Designing a nanobody against a Vibrio DUF1311 protein

The target was a DUF1311 domain-containing protein from the Vibrio harveyi group: MDDPKELTSIKEALVMQNLLSKGSSYVCKETAFQRCFGFDSTRKCEQALEPYTKSCQSLMAREIKKQKDKFDSKDALKNAFLFYTGCLMGTYAEENHFERTEVLQCMKSK

The starting nanobody, numbered sequentially along its chain: DVQLVESGGGLVHPGGSLRLSCAASGREANKYIMGWFRQAPGKDREFVAAISPSGRSTYYADSVQGRFTISRDNDKNSVYLQMNSLKPEDTAVYYCAATISWLLIEVPEAYGYWGRGTQVTVSS

Backbone model:
Amino acid sequence: MDDPKELTSIKEALVMQNLLSKGSSYVCKETAFQRCFGFDSTRKCEQALEPYTKSCQSLMAREIKKQKDKFDSKDALKNAFLFYTGCLMGTYAEENHFERTEVLQCMKSK
Amino acid sequence: DVQLVESGGGLVHPGGSLRLSCAASGREANKYIMGWFRQAPGKDREFVAAISPSGRSTYYADSVQGRFTISRDNDKNSVYLQMNSLKPEDTAVYYCAATISWLLIEVPEAYGYWGRGTQVTVSS
Repeated sequence: MDDPKELTSIKEALVMQNLLSKGSSYVCKETAFQRCFGFDSTRKCEQALEPYTKSCQSLMAREIKKQKDKFDSKDALKNAFLFYTGCLMGTYAEENHFERTEVLQCMKSK
Repeated sequence: DVQLVESGGGLVHPGGSLRLSCAASGREANKYIMGWFRQAPGKDREFVAAISPSGRSTYYADSVQGRFTISRDNDKNSVYLQMNSLKPEDTAVYYCAATISWLLIEVPEAYGYWGRGTQVTVSS
């Protein structure tokens, strides 16, 4: 119980579980994301991303496991969020024909 | 896990063409963005091109735009890089790589899976 490495691993697991349990809501809370993809609300955003959440969660978990040795725990969790967000955004954008450069520019401008 | 094996490298004269192939295997390989990177001796690894999981969207470095074409065949789990009008500056080891991060397609550190590379040499 008093192993510092085990305590760090438990905290990482809880943060990861929290990120995964929120599905798309963590991404959809970003006002810029709603605006640039044309969603009226967080709920509508979550409904639109729902078909991709499980697949992106699975892929994200593999990336974190693969890249954990390259980064400390802080960077690994940040990368997990970016990979999950990138997977959801990219999949939705491709299925709905949003252009990557235009979306990224929109998100920066506001 | 995804495993990547490149092929098609070789020696070619300036102005020539080569077609690189990347055979992907492993569960859900077709859900990844696939990229090509290259590394010349003494240089950092450089982004060349990437293609979306469906194959509908392609991205190119400015230095190869108009000369190189990336494509994929998800039935064969393969990605291709057609390289035309080759220049001595294109000489490098070319690597196939895979990522799920649409946000970081030009960044080598965002790619979790890499092939061993294939040598392309453009020389008189």

All structures and binding effects described here came from computer prediction, not laboratory measurement.

In the first candidate, I100L in the binder's CDR3, predicted recognition of the target was poorer than in the starting design. The isoleucine had rested against the target's L59, M60, E63 and F83, whereas the leucine version found no reliable binding position. Both side chains are hydrophobic and equal in size, so this patch seemed sensitive to shape.

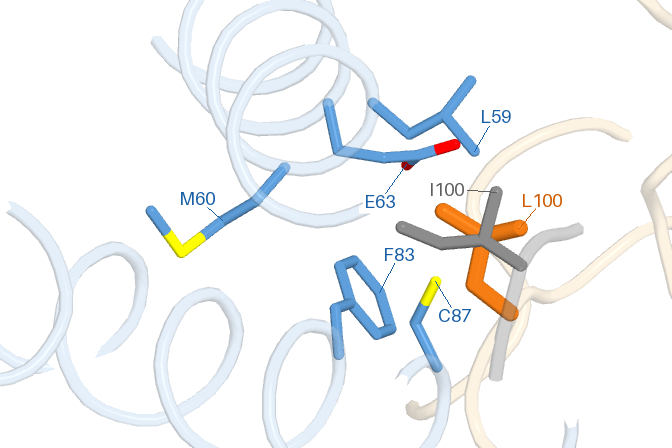
I100L near target L59, M60, E63 and F83, with the old side chain gray, the new one orange and target residues blue. Here and below, any dashes link polar atoms that lie close in one sampled model; the text goes by what most predictions agree on, which may be fewer bonds.

Predicted engagement of the target by the I100R candidate waned sharply, and the complex could not be modelled with confidence. Arginine might have paired with target E63, but its charge probably sat badly among the hydrophobic L59, M60 and F83.

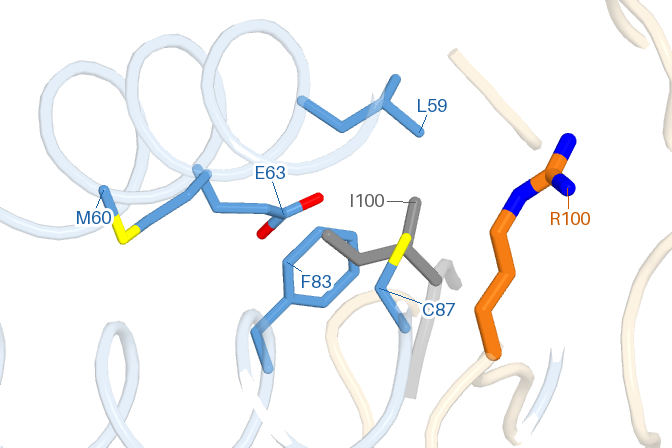
I100R near target L59, M60, E63 and F83.

The next candidate carried E106W in CDR3 and was predicted to fall far below the running best. The glutamate had formed a salt bridge with target R100, which tryptophan cannot do. That loss may explain why no dependable arrangement emerged.

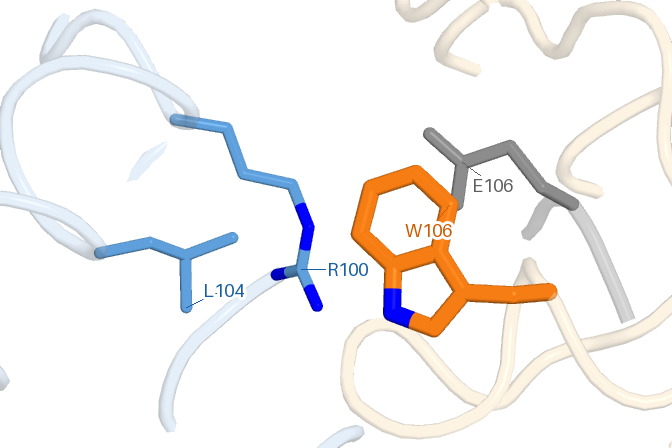
E106W beside target R100 and L104.

The S52K form of the binder, changed in CDR2, was expected to grip the target much less tightly. The serine had hydrogen bonded to target E94. Lysine offered a complementary charge, yet its placement was uncertain, suggesting that a long, flexible chain fitted poorly here.

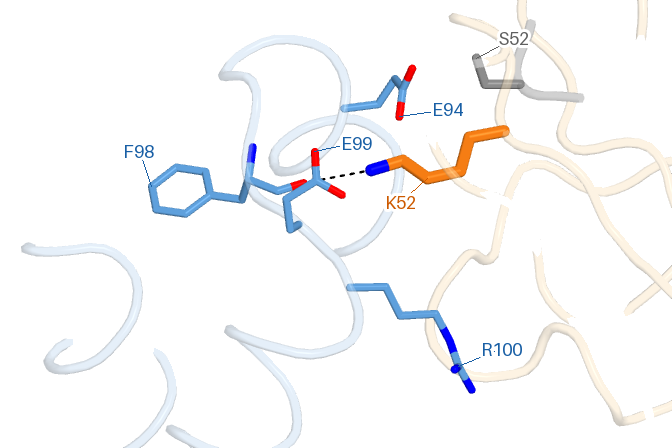
S52K near target E94, F98 and R100.

With L103W and Y111G together in CDR3, predicted recognition was poorer than in the running best. L103 had lain against target G86 and M89 and made a backbone hydrogen bond to target R100, while Y111 only grazed target Q67 and K70. Tryptophan could have crowded the site, or glycine loosened the loop, but with no trustworthy structure and two changes, the cause stayed open.

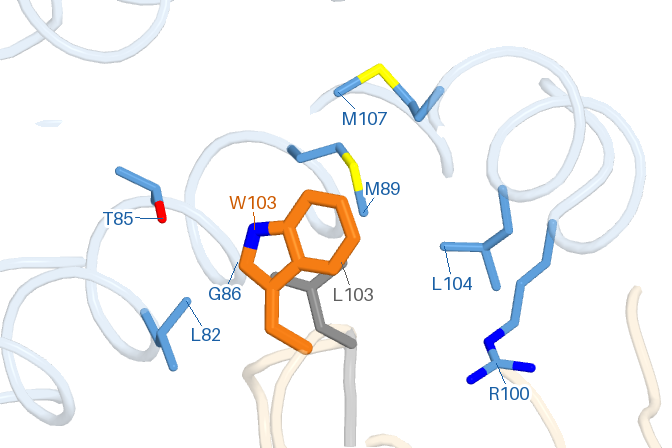
L103W near target G86, M89 and R100.

Modelled engagement by the I100W candidate waned, again without a convincing complex. The large ring was presumably a poor match for the space isoleucine filled beside target L59, M60 and F83. The starting design remained the running best.

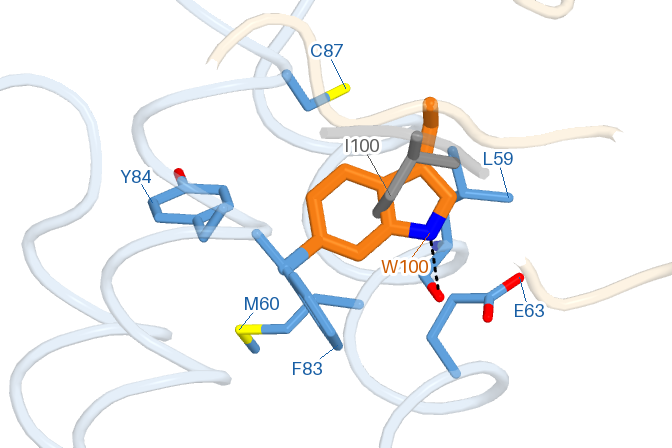
I100W near target L59, M60, E63 and F83.

A candidate carrying S52H was predicted to outperform the running best, and took its place. In exchange for serine's hydrogen bond to target E94, histidine leaned against that residue and bonded to the backbone of target G90. Binder S57 also gained a backbone hydrogen bond to E94. A compact polar ring apparently offered a fit that lysine had not.

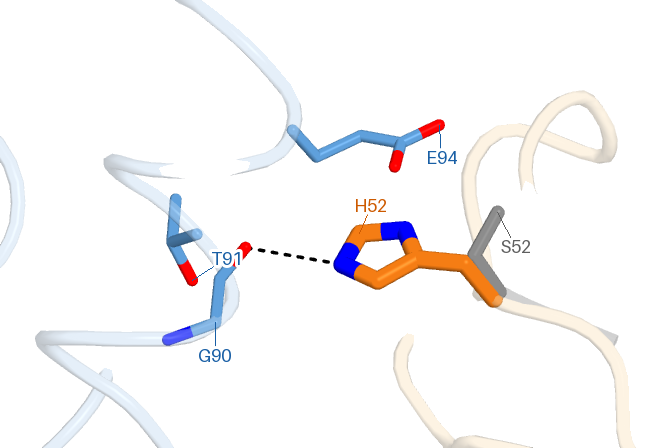
S52H beside target G90, T91 and E94.

The G112R form was computed to grip the target less tightly. This CDR3 glycine had only brushed target E63, K66 and Q67. Arginine pressed against them and hydrogen bonded to the K66 backbone, but binder Y113 lost its hold on K66. The added contacts may not have been worth displacing the tyrosine or bringing positive charge near a lysine.

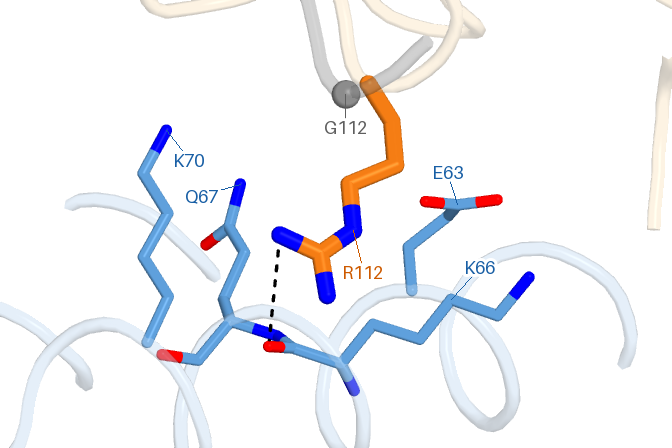
G112R beside target E63, K66, Q67 and K70.

In the K31Q candidate, altered in CDR1, predicted recognition was about equal to that of the running best. Glutamine lay against target L59 as lysine had, so the charge seemed to matter little. The replacement was not kept.

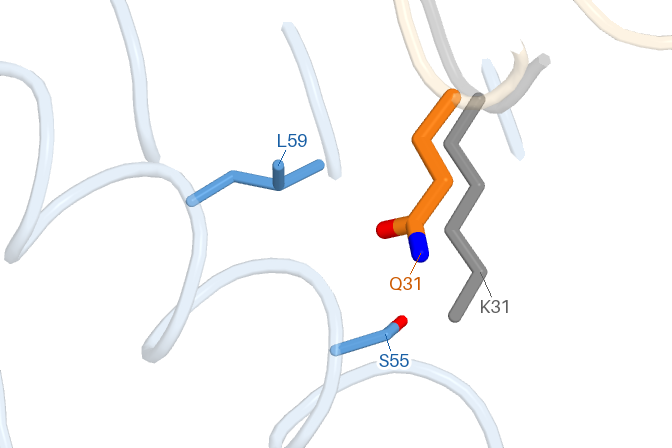
K31Q near target S55 and L59.

Engagement by the candidate combining I100L and Y113W fell steeply in the prediction. Leucine kept target L59 and E63 but lost M60 and F83, and binder L103 came away from target G86. Tryptophan stayed on target K66 and added a hydrogen bond to E63, while binder E28 reached target L59. These gains apparently could not offset the thinner hydrophobic packing, though each replacement's share was unclear.

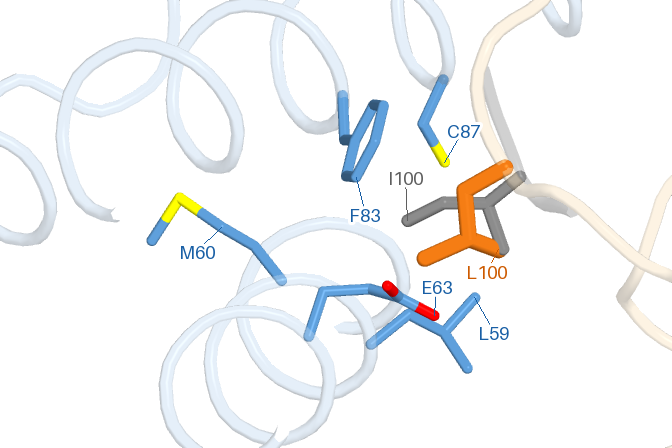
I100L near target L59, M60, E63 and F83.

The following candidate paired S54Y with I100L and was predicted to underperform the running best by a wide margin, with no credible bound structure. S54 in CDR2 had touched and hydrogen bonded to target E94, where tyrosine may have been too bulky. Since I100L had already been unfavorable alone, the tyrosine could not be singled out.

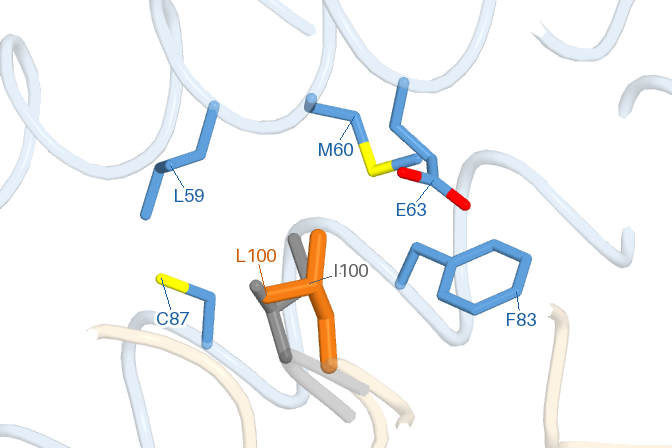
I100L near target L59, M60, F83 and C87.

The W102Y form was expected to hold the target far less tightly. This CDR3 tryptophan had spread across target G86, M89, G90, A93, R100 and V103, its backbone bonding to R100. Glycine and alanine leave room for a broad ring to lie against a helix. Tyrosine, for which no secure position was found, probably covered too little of that surface.

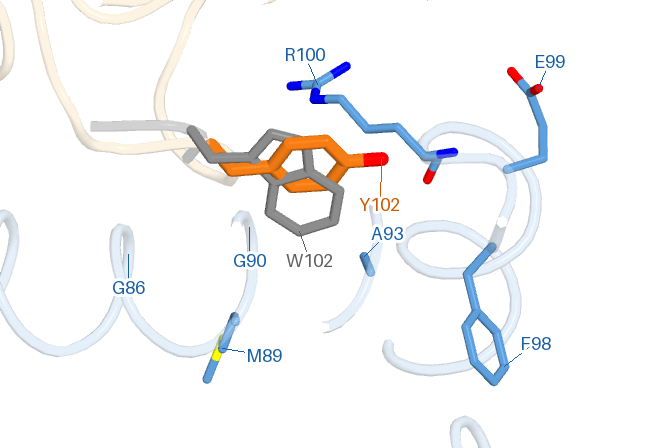
W102Y near target G86, M89, G90, A93 and R100.

In the candidate with S57K and G112N, predicted recognition was much poorer than in the running best. S57 in CDR2 had hydrogen bonded to target E94 through both backbone and side chain, while G112 made only glancing contact. Losing the serine's hydroxyl or the glycine's flexibility could have mattered, but the model was too uncertain to say.

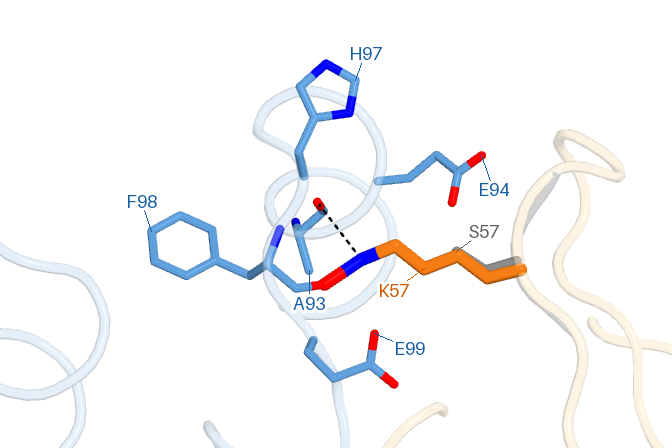
S57K near target A93, E94 and H97.

Predicted engagement by the candidate bearing R56S and S57Y in CDR2 dropped heavily, leaving no well-defined complex. R56 had formed a salt bridge with target E94, alongside the hydrogen bonds from S57. Changing both probably dismantled much of the polar network around that glutamate.

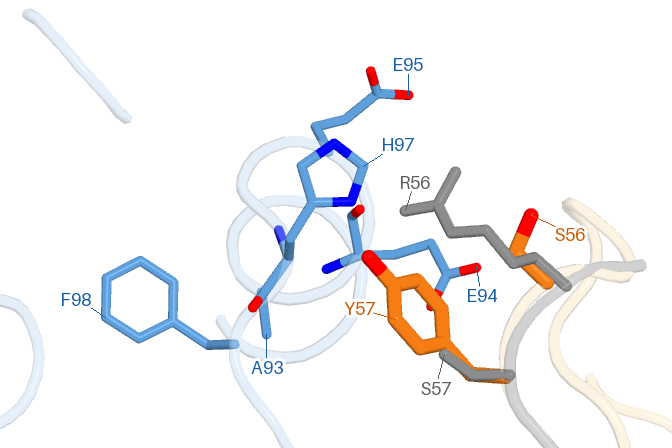
R56S and S57Y laid onto the earlier design's pose, near target A93, E94 and E95.

The candidate carrying S101N and E109D in CDR3 was predicted to outperform the running best by a large margin, and both replacements were carried forward. Serine had rested on target F83, whereas asparagine only skimmed L82, F83 and G86. Position 109 hardly reached target Q67 with either acid. These contacts did not explain the gain, and neither replacement was tried alone.

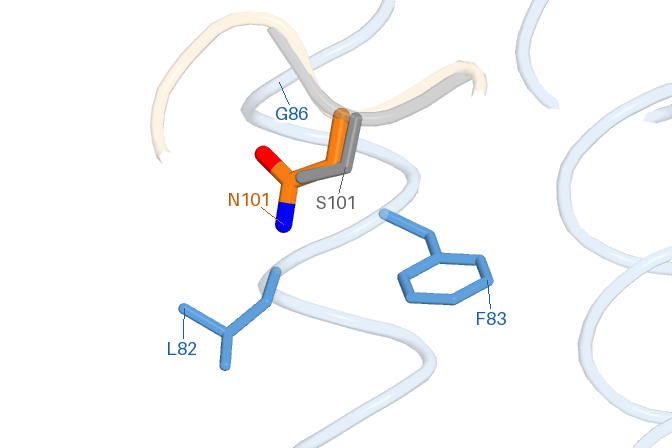
S101N near target L82, F83 and G86.

On this new background, the I100L form was computed to grip the target less tightly. Isoleucine now lay against target L59, E63, F83 and C87, with a backbone hydrogen bond to C87. Leucine kept that bond but lost the packing on E63 and C87. Binder L103 also slipped off target T85 and G86, although binder Y113 gained a hydrogen bond to E63. Isoleucine's branching close to the backbone seemed to seat the loop better.

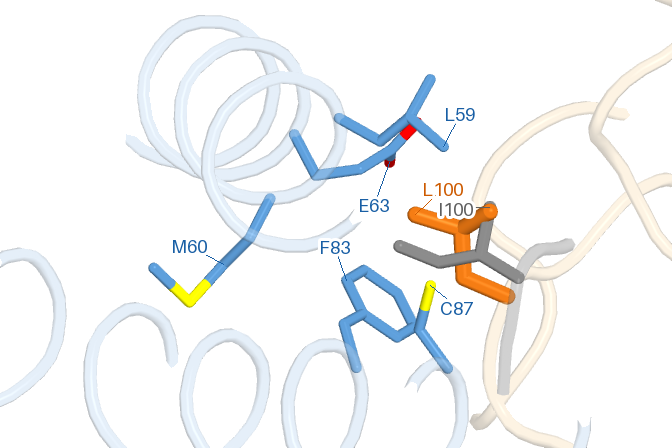
I100L near target L59, E63, F83 and C87.

With Y59L in CDR2 and Y113W in CDR3, predicted recognition was far poorer than in the running best. Leucine scarcely reached target R100, on which the tyrosine had rested. Tryptophan retained target E63 and K66, adding contact with R62 and a hydrogen bond to E63. Meanwhile, target E94 lost its salt bridge to binder R56 and its bond to the S57 backbone, and binder L103 left target T85. These losses plausibly outweighed the gains, whichever replacement caused them.

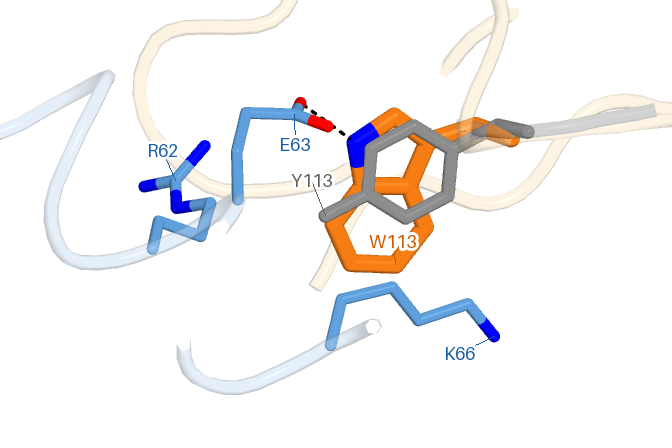
Y113W beside target R62, E63 and K66.

Predicted engagement by the Y32R candidate intensified, making it the running best. This CDR1 tyrosine had lain on target L59 and hydrogen bonded to E63, while arginine made only faint contact with L59, R62 and E63. Binder R27 traded its backbone hydrogen bond to target R62 for packing against it. Longer-range attraction to E63 may have helped, but the direct contacts offered no clear explanation.

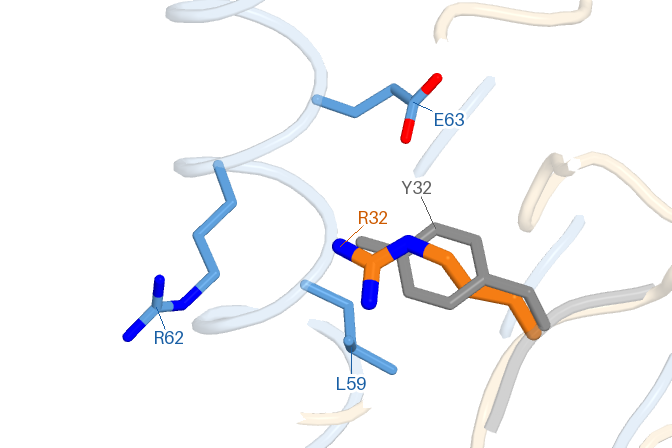
Y32R near target L59, R62 and E63.

A candidate carrying N30D in CDR1 was predicted to roughly match the running best, and was not adopted. Neither asparagine nor aspartate made lasting contact with the target, which probably left the added charge little to act on.

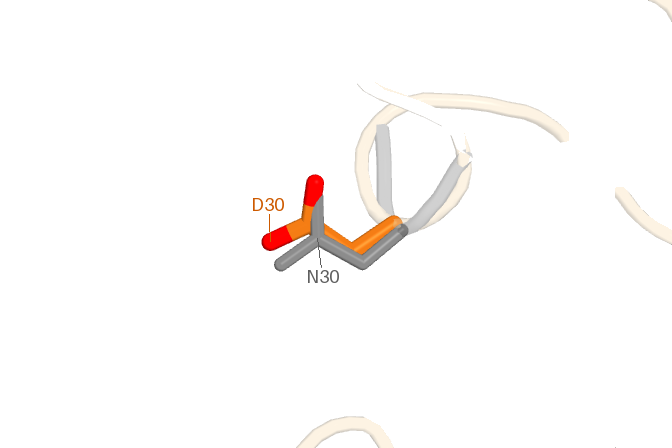
N30D, with no target residue close enough to be drawn.

The best design overall combined Y32R, S52H, S101N and E109D. It had a confidently modelled interface and was predicted to bind far better than the start.

Its sequence was: DVQLVESGGGLVHPGGSLRLSCAASGREANKRIMGWFRQAPGKDREFVAAIHPSGRSTYYADSVQGRFTISRDNDKNSVYLQMNSLKPEDTAVYYCAATINWLLIEVPDAYGYWGRGTQVTVSS

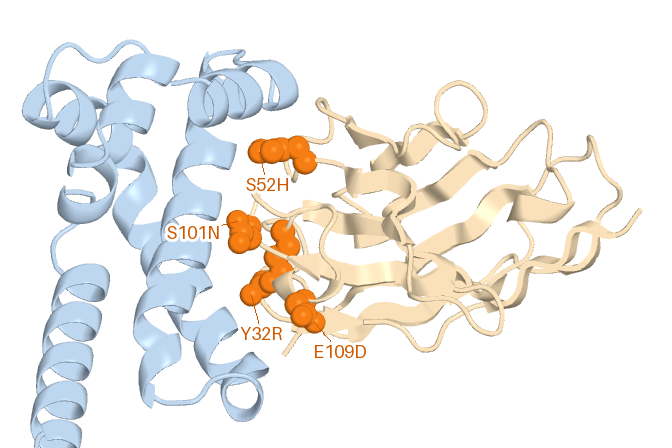
The final complex, with the target pale blue, the binder pale orange and side chains that differ from the start as orange spheres.

For this helical target surface, the predictions favored a closely fitted hydrophobic core in CDR3: isoleucine at binder position 100 against target L59, M60, F83 and C87, a broad tryptophan at 102 over M89, G90 and A93, and leucine at 103 beside G86 and M89. Target R100 was held by the backbone of binder 102 and 103, packing from Y59 and I105, and an acid at 106. Target E94 was best served by a compact histidine at 52, small serines at 54 and 57, and arginine at 56. At the edge, binder E28 paired with target R62, and Y113 rested on K66 next to a glycine at 112. The models also preferred R32 and the N101 and D109 pair, for less evident reasons.

The predictions argued against leucine, arginine or tryptophan at binder position 100, a smaller ring at 102, losing the acid at 106, lysine at 52 and arginine at 112. Paired replacements that disturbed the residues around target E94 also fared badly, and extra contacts from larger side chains at 112 or 113 brought no predicted benefit in candidates that lost existing ones.